# Designing a minibinder against a Bacillaceae acylphosphatase

The target is an acylphosphatase from Bacillaceae, an enzyme that hydrolyzes acyl phosphates.

Target sequence: MGIGLWKEVIDVKRYHAIVSGRVQGVGFRFQAQMNAQTHDLTGWVRNKSNGDVELEIQGDPKNIETFFESLHTLRFPAKIKHIEQNEKEPLPHEKKFVIYH

The site spans helix, strand and loop residues. The binder is an 80-residue minibinder with three helices.

Starting binder sequence: DEEEEEEEEEELKRRILRIFQRVTEEYERLVEENGKEDEEIKEKGHRMVQEELKRLRERLKRKGEERKARGLERFMRDML

Here is the predicted structure of the unmutated complex.
């Protein structure tokens, strides 16, 4: 019984990221959502006025790593030049990965 | 009902993803043949995506799947 309490705390991370490249008007937010869903991750993604895409992603750290790796493999229509990411505190009760318009 | 609509939306998203994957494979072959990814090749790639999505839309309309066809039109407007 005591071991279960500690497992509940250590399996979730959250990141904020700014993505630059060919990432607006090319279905990138859609592909990010599909990748997040495939890896059981939650968060959101939106276009920024400067042409970048901003996102937050939360879940199992290994799945988050795979999520970012998958984004870097995109060749068309979207193609990433750079991702700047920073860790954030996880949010409780987040259930979906949503696209903001 | 809401559950059926969600299943239809998810199925549409997977069909769109398969189109992106197929076009990406062909696009990569075109870039390799051309020796570089120039603006003409990029434009050809975008046309290929648009044409595949238009064909999907027409198939959905012919089958009477109007909700999916409208969803696809929204996707093309909002994401491309």
């Amino acid at each position: 019984m005591g071991i279960g309490l500690w497992k509940e705390v250590i399996d979730v991370k959250r990141y904020h990221a700014i993505v630059s490249g060919r990432v607006q008007g090319v279905g990138f937010r859609f592909q990010a959502q599909m990748n997040a869903q495939t890896h059981d991750l939650t968060g959101w993604v939106r276009n920024k006025s400067n042409g970048d895409v901003e996102l937050e992603i939360q879940g199992d750290p290994k799945n988050i790593e795979t999520f970012f790796e998958s984004l870097h493999t995109l060749r068309f229509p979207a193609k990433i030049k750079h991702i700047e990411q920073n860790e954030k505190e996880p949010l409780p009760h987040e259930k979906k990965f949503v696209i903001y318009h | 009902d809401e559950e059926e609509e969600e299943e239809e939306e998810e199925e549409l998203k997977r069909r769109i993803l398969r189109i992106f994957q197929r076009v990406t494979e062909e696009y990569e072959r075109l870039v390799e043949e051309n020796g570089k990814e120039d603006e003409e090749i990029k434009e050809k790639g975008h046309r290929m995506v648009q044409e595949e999505l238009k064909r999907l839309r027409e198939r959905l309309k012919r089958k009477g799947e109007e909700r999916k066809a409208r969803g696809l039109e929204r996707f093309m407007r909002d994401m491309l």

All structures and binding outcomes here are computed, not measured. Each trial mutates the parent, the best design so far, and only a variant predicted to bind better replaces it. Mutations are always in the binder.

## Trial 1

Q: Binder M79, in helix 3, lies against target R29 and I99 and makes backbone hydrogen bonds with V26 and G27. Is binding predicted to be lost with M to D at position 79?

A: No, a gain is predicted, and this variant becomes the parent. D79 keeps the G27 bond, forms a salt bridge with target R29 and hydrogen-bonds to H101. A carboxylate probably suits these polar neighbors better than methionine does.

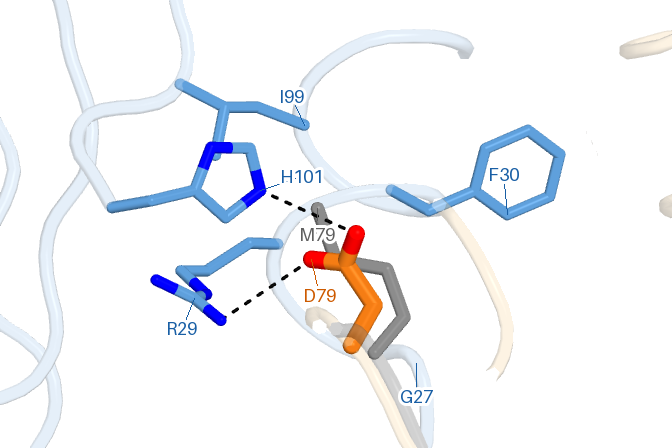
M to D at position 79 near target G27, R29 and H101, with the old side chain gray, the new one orange and target residues blue. Dashes in these pictures mark polar contacts in a single prediction; the text follows the consensus of the predictions, so the two can differ.

## Trial 2

Q: Binder E28, in helix 1, forms a salt bridge with target R75, and binder D79 engages target G27, R29 and H101. Are E to R at position 28 and D to S at position 79 likely to make the binder stickier?

A: No, likely far less sticky. R28 finds no steady partner, and S79 keeps only the backbone bond to G27. Each mutation removes an acid beside a target arginine, so either could be responsible.

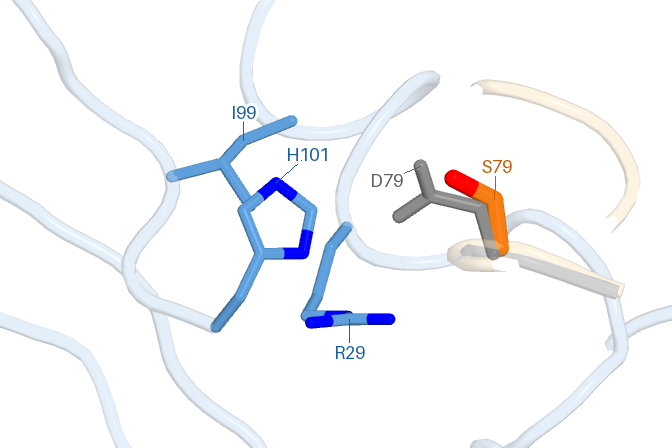
D to S at position 79, with target R29, I99 and H101.

## Trial 3

Q: Binder G45, in helix 2, only grazes target F76. Is the variant with G to A at position 45 predicted to lose affinity?

A: Yes, a large loss is predicted. A45 rests against target F76, and binder E37 loses its salt bridge to target R22. The added methyl may crowd a close fit, though the contacts do not clearly explain so large a drop.

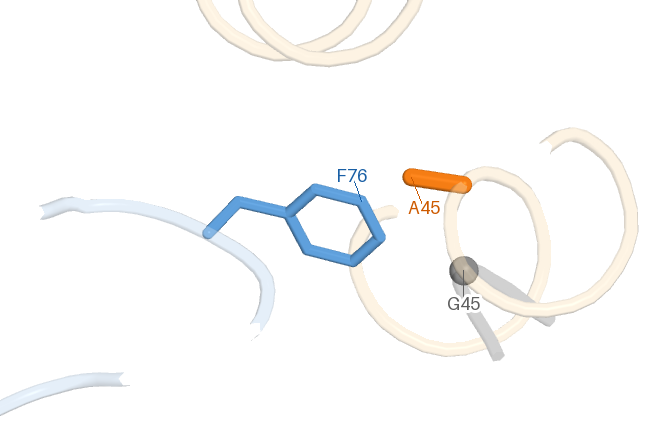
G to A at position 45, with target F76.

## Trial 4

Q: Binder L80, the terminal residue, leans on target V26. In brief, what is the expected effect of L to S at position 80?

A: It is expected to diminish binding sharply. The variant cannot be placed reliably on the target. Small, polar serine probably cannot replace leucine's hydrophobic contact with V26.

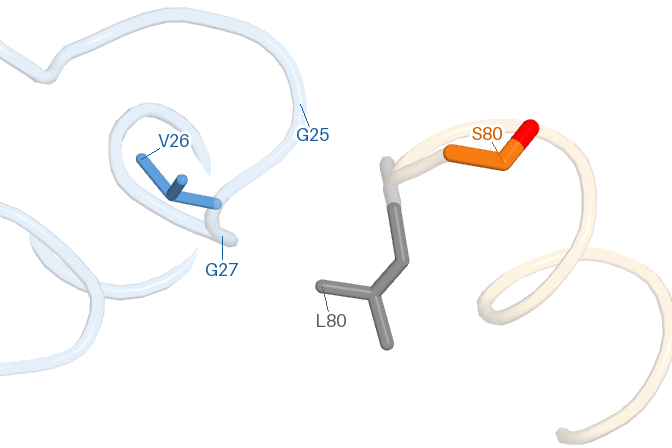
L to S at position 80, laid onto the parent's pose, with target G25, V26 and G27.

## Trial 5

Q: Binder F20, in helix 1, sits among target G27, F30, Q31 and P77, while binder L80 meets target V26. Do you estimate that F to V at position 20 with L to F at position 80 strengthens, weakens or preserves binding?

A: It weakens binding greatly, by this estimate, and no dependable bound arrangement emerges. Valine may leave the central ring's space unfilled, or phenylalanine may fit poorly at the terminus. The two effects cannot be separated.

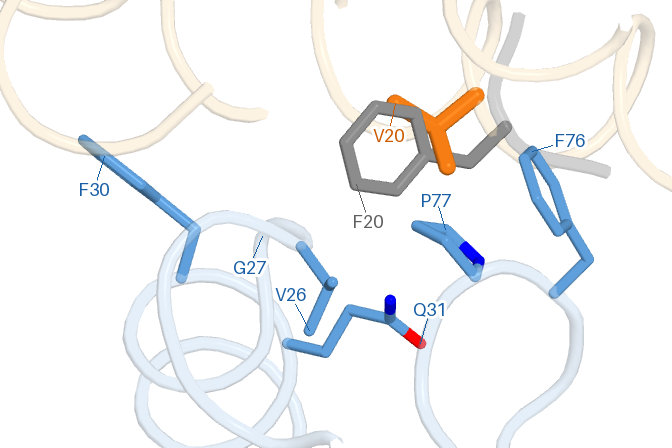
F to V at position 20, with target G27, F30, Q31 and P77.

## Trial 6

Q: Binder V49, in helix 2, touches target F76. Is binding predicted to be lost with V to W at position 49?

A: Yes, predicted binding declines steeply. W49 reaches target F76 and P77, but binder V23 loses F76, and the links from binder E37 to target R22 and binder D79 to target G27 disappear. The bulky indole probably pushes the partners out of register.

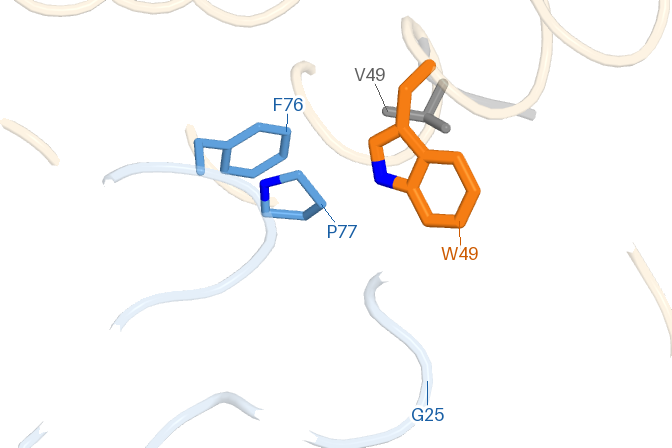
V to W at position 49, with target G25, F76 and P77.

## Trial 7

Q: In helix 1, binder Y27 lies against target F76, and binder E28 pairs with target R75. Are Y to R at position 27 and E to D at position 28 likely to make the binder stickier?

A: No, likely far less sticky, and the variant's placement is uncertain. Arginine replaces an aromatic contact with positive charge near target R75, while the shorter aspartate may not reach that residue. Either could contribute.

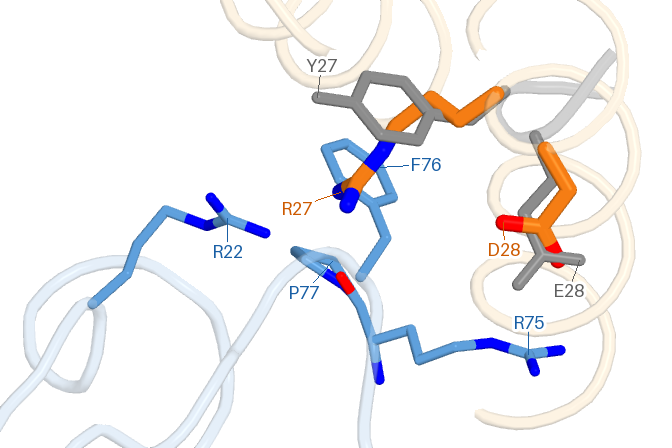
Y to R at position 27 and E to D at position 28, laid onto the parent's pose, with target R75 and F76.

## Trial 8

Q: Binder V49 offers target F76 a compact hydrophobic surface. Is the variant with V to S at position 49 predicted to lose affinity?

A: Yes, much of the predicted affinity is lost, and no convincing complex forms in the model. Together with trial 6, this suggests that the position needs a nonpolar side chain of modest size.

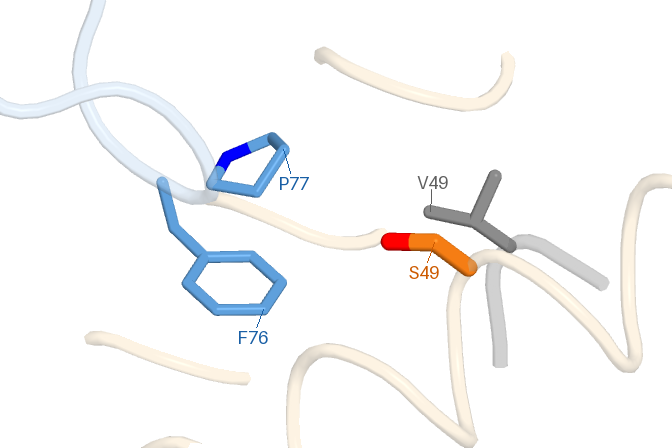
V to S at position 49, with target F76 and P77.

## Trial 9

Q: In helix 1, binder V23 contacts target F76, and binder E28 bridges to target R75. What is the expected effect of V to T at position 23 with E to R at position 28?

A: They are expected to diminish binding severely. T23 only brushes F76, R28 has no lasting contact, and binder F20 and T24 lose their links to target P77 and F76. The charge reversal shared with trial 2 is a suspect, but so is a hydroxyl beside the F76 ring.

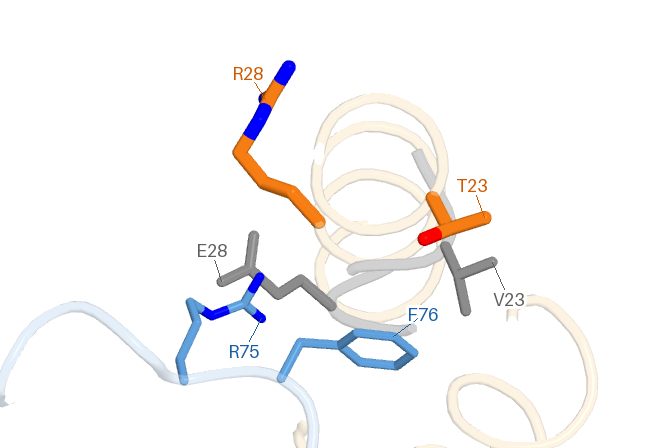
V to T at position 23 and E to R at position 28, with target R75 and F76.

## Trial 10

Q: In helix 2, binder K42 sits near the like-charged target R22, and binder H46 touches target V26. Do you estimate that K to R at position 42 with H to F at position 46 strengthens, weakens or preserves binding?

A: It strengthens binding, by this estimate, and both mutations enter the parent. R42 stays near target R22 but now lies against it and hydrogen-bonds to the backbone of P77, while F46 rests on P77. Arginine's reach and the ring's fit against proline may both help.

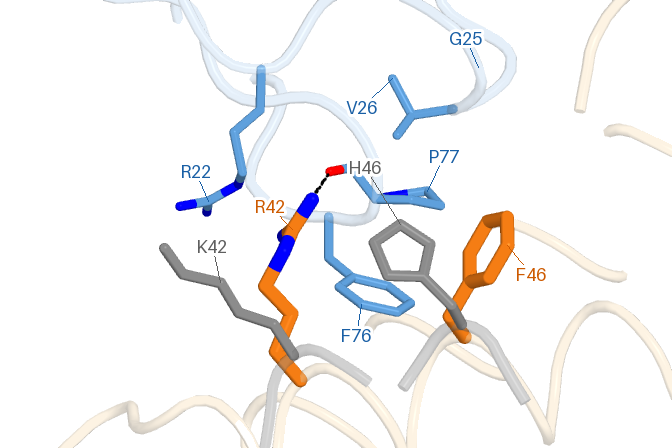
K to R at position 42 and H to F at position 46, with target R22, V26 and P77.

## Trial 11

Q: Binder F46 rests on target P77. Binder D78, in helix 3, touches target H101 and makes a backbone hydrogen bond to R29. Is binding predicted to be lost with F to L at position 46 and D to L at position 78?

A: Yes, predicted binding declines. L46 contacts target F76 and P77, but L78 loses H101. Binder R42 gives up its bond to target P77, and binder D79 its links to target G27 and R29. These polar losses may outweigh the new hydrophobic contact.

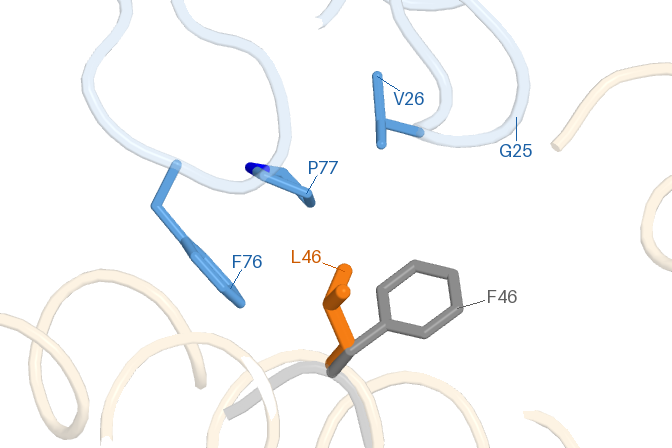
F to L at position 46, with target V26, F76 and P77.

## Trial 12

Q: In helix 1, binder L17 covers target F30 and M34, and binder Y27 meets target F76. Are L to W at position 17 and Y to F at position 27 likely to make the binder stickier?

A: Yes, likely stickier, and the parent takes both mutations. W17 keeps the same partners, and F27 touches target R75 as well as F76. Binder E37 gains a salt bridge to target R75. The indole may bury more hydrophobic surface, and losing the hydroxyl may let the other ring settle, but neither is tested alone.

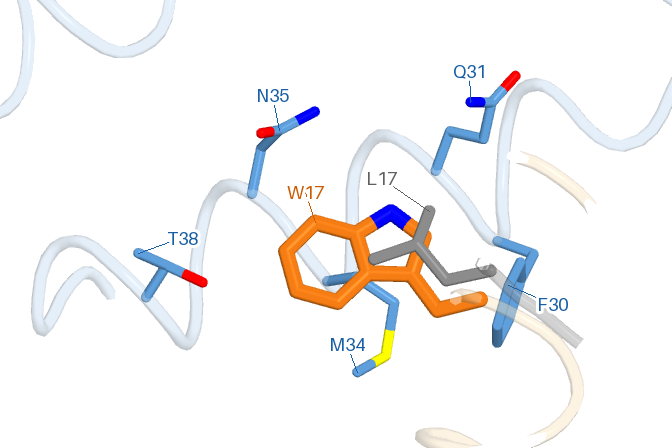
L to W at position 17, with target F30, Q31 and M34.

## Trial 13

Q: Binder E10, in helix 1, hydrogen-bonds to target Q37. Is the variant with E to L at position 10 predicted to lose affinity?

A: No, predicted affinity is roughly preserved, and the parent keeps E10. L10 cannot make the hydrogen bond and hardly reaches Q37, which suggests that this bond contributes little.

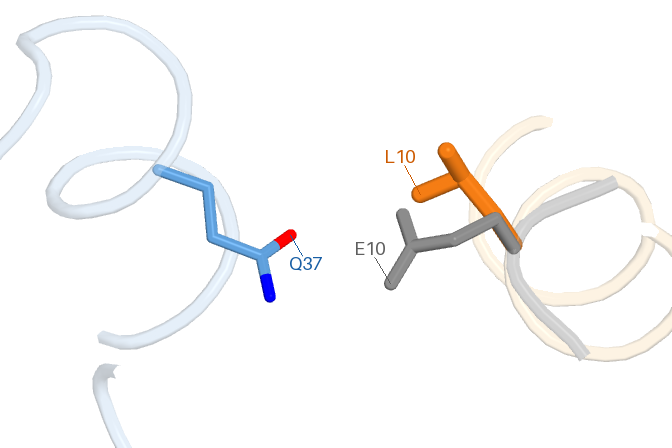
E to L at position 10, with target Q37.

## Trial 14

Q: Binder F46 now touches target V26 and P77, and binder F75, in helix 3, meets target F30. What is the expected effect of F to L at position 46 with F to I at position 75?

A: They are expected to diminish binding. L46 keeps only P77, I75 still touches F30, and binder D79 loses its bond to target H101. Aliphatic side chains may fill these spaces less well than rings. Leucine at 46 also features in trial 11, but is never isolated.

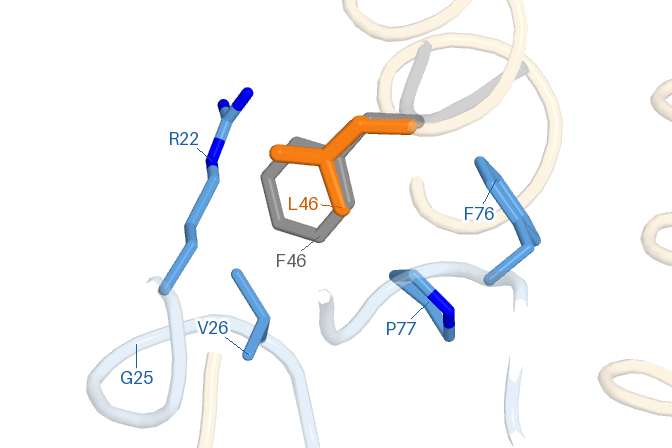
F to L at position 46, with target V26, F76 and P77.

## Trial 15

Q: Binder F75 contacts target F30, and binder D79 engages target G27, R29 and H101. Do you estimate that F to I at position 75 with D to Y at position 79 strengthens, weakens or preserves binding?

A: It weakens binding greatly, by this estimate. I75 makes no steady contact, Y79 trades the polar bonds for contact with target I99 and H101, and binder L80 shifts from target V26 to F30. Losing the carboxylate is a plausible cause, consistent with trials 1 and 2, though isoleucine may contribute.

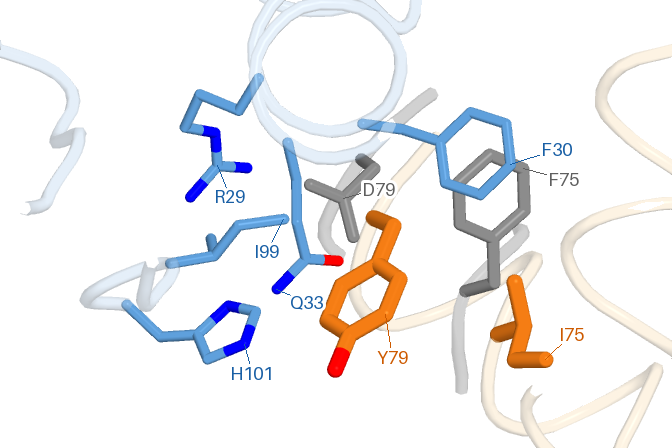
D to Y at position 79 and F to I at position 75, with target R29, F30, I99 and H101.

## Trial 16

Q: In helix 1, binder I16 lies against target F30, and binder V23 against target F76. Is binding predicted to be lost with I to Y at position 16 and V to W at position 23?

A: Yes, predicted binding declines drastically, leaving no trustworthy pose. Both mutations put large rings where compact side chains meet a target phenylalanine, so crowding at either spot is plausible.

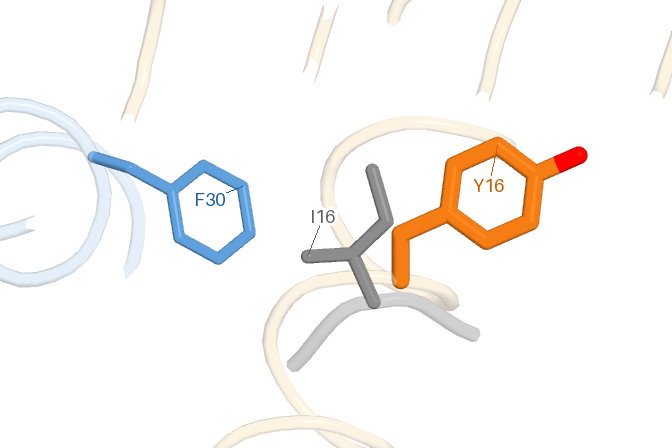
I to Y at position 16, laid onto the parent's pose, with target F30.

## Trial 17

Q: Binder F75 touches target F30, and binder D78 contacts target R29 and H101. Are F to Y at position 75 and D to Q at position 78 likely to make the binder stickier?

A: No, likely far less sticky. Y75 still meets F30 and Q78 keeps the backbone bond to R29, but Q78 loses H101 and binder D79 loses its bond to target G27. The added hydroxyl or the lost charge may unsettle the end of helix 3, though these contact changes only partly explain the drop.

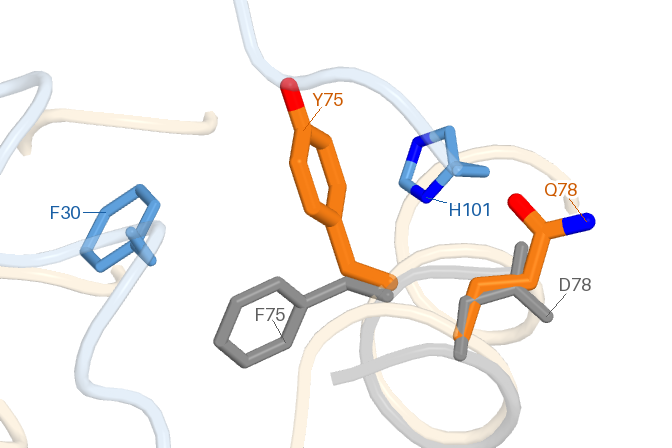
D to Q at position 78 and F to Y at position 75, with target F30 and H101.

## What the target wants

The best design comes from trial 12 and is predicted to bind far better than the start, with a confidently modelled interface. It carries L to W at position 17, Y to F at position 27, K to R at position 42, H to F at position 46 and M to D at position 79.

Final binder sequence: DEEEEEEEEEELKRRIWRIFQRVTEEFERLVEENGKEDEEIREKGFRMVQEELKRLRERLKRKGEERKARGLERFMRDDL

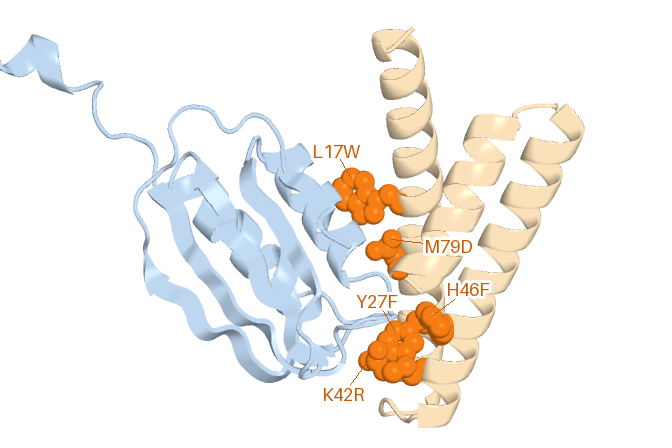
The final complex, with the target pale blue, the binder pale orange and side chains that differ from the start as orange spheres.

The predictions favor closely fitted hydrophobic cover for target F30 and M34, supplied by binder I16, W17 and F75. Around target F76 and P77, they favor binder rings at 20, 27 and 46, compact valines at 23 and 49, and glycine at 45. Binder L80 covers target V26.

Among polar contacts, the best-supported choice is binder D79, facing target R29 and H101. The predictions also favor keeping binder D78 and E28, although E28 has no steady contact in the final model, and binder R42, which bonds to the target backbone at R75 and P77. These three are tested only in paired mutations. Binder position 10 tolerates leucine.

The predictions argue against added bulk at binder positions 45 and 49, serine at 49 or 80, and removing the acids near the target's arginines.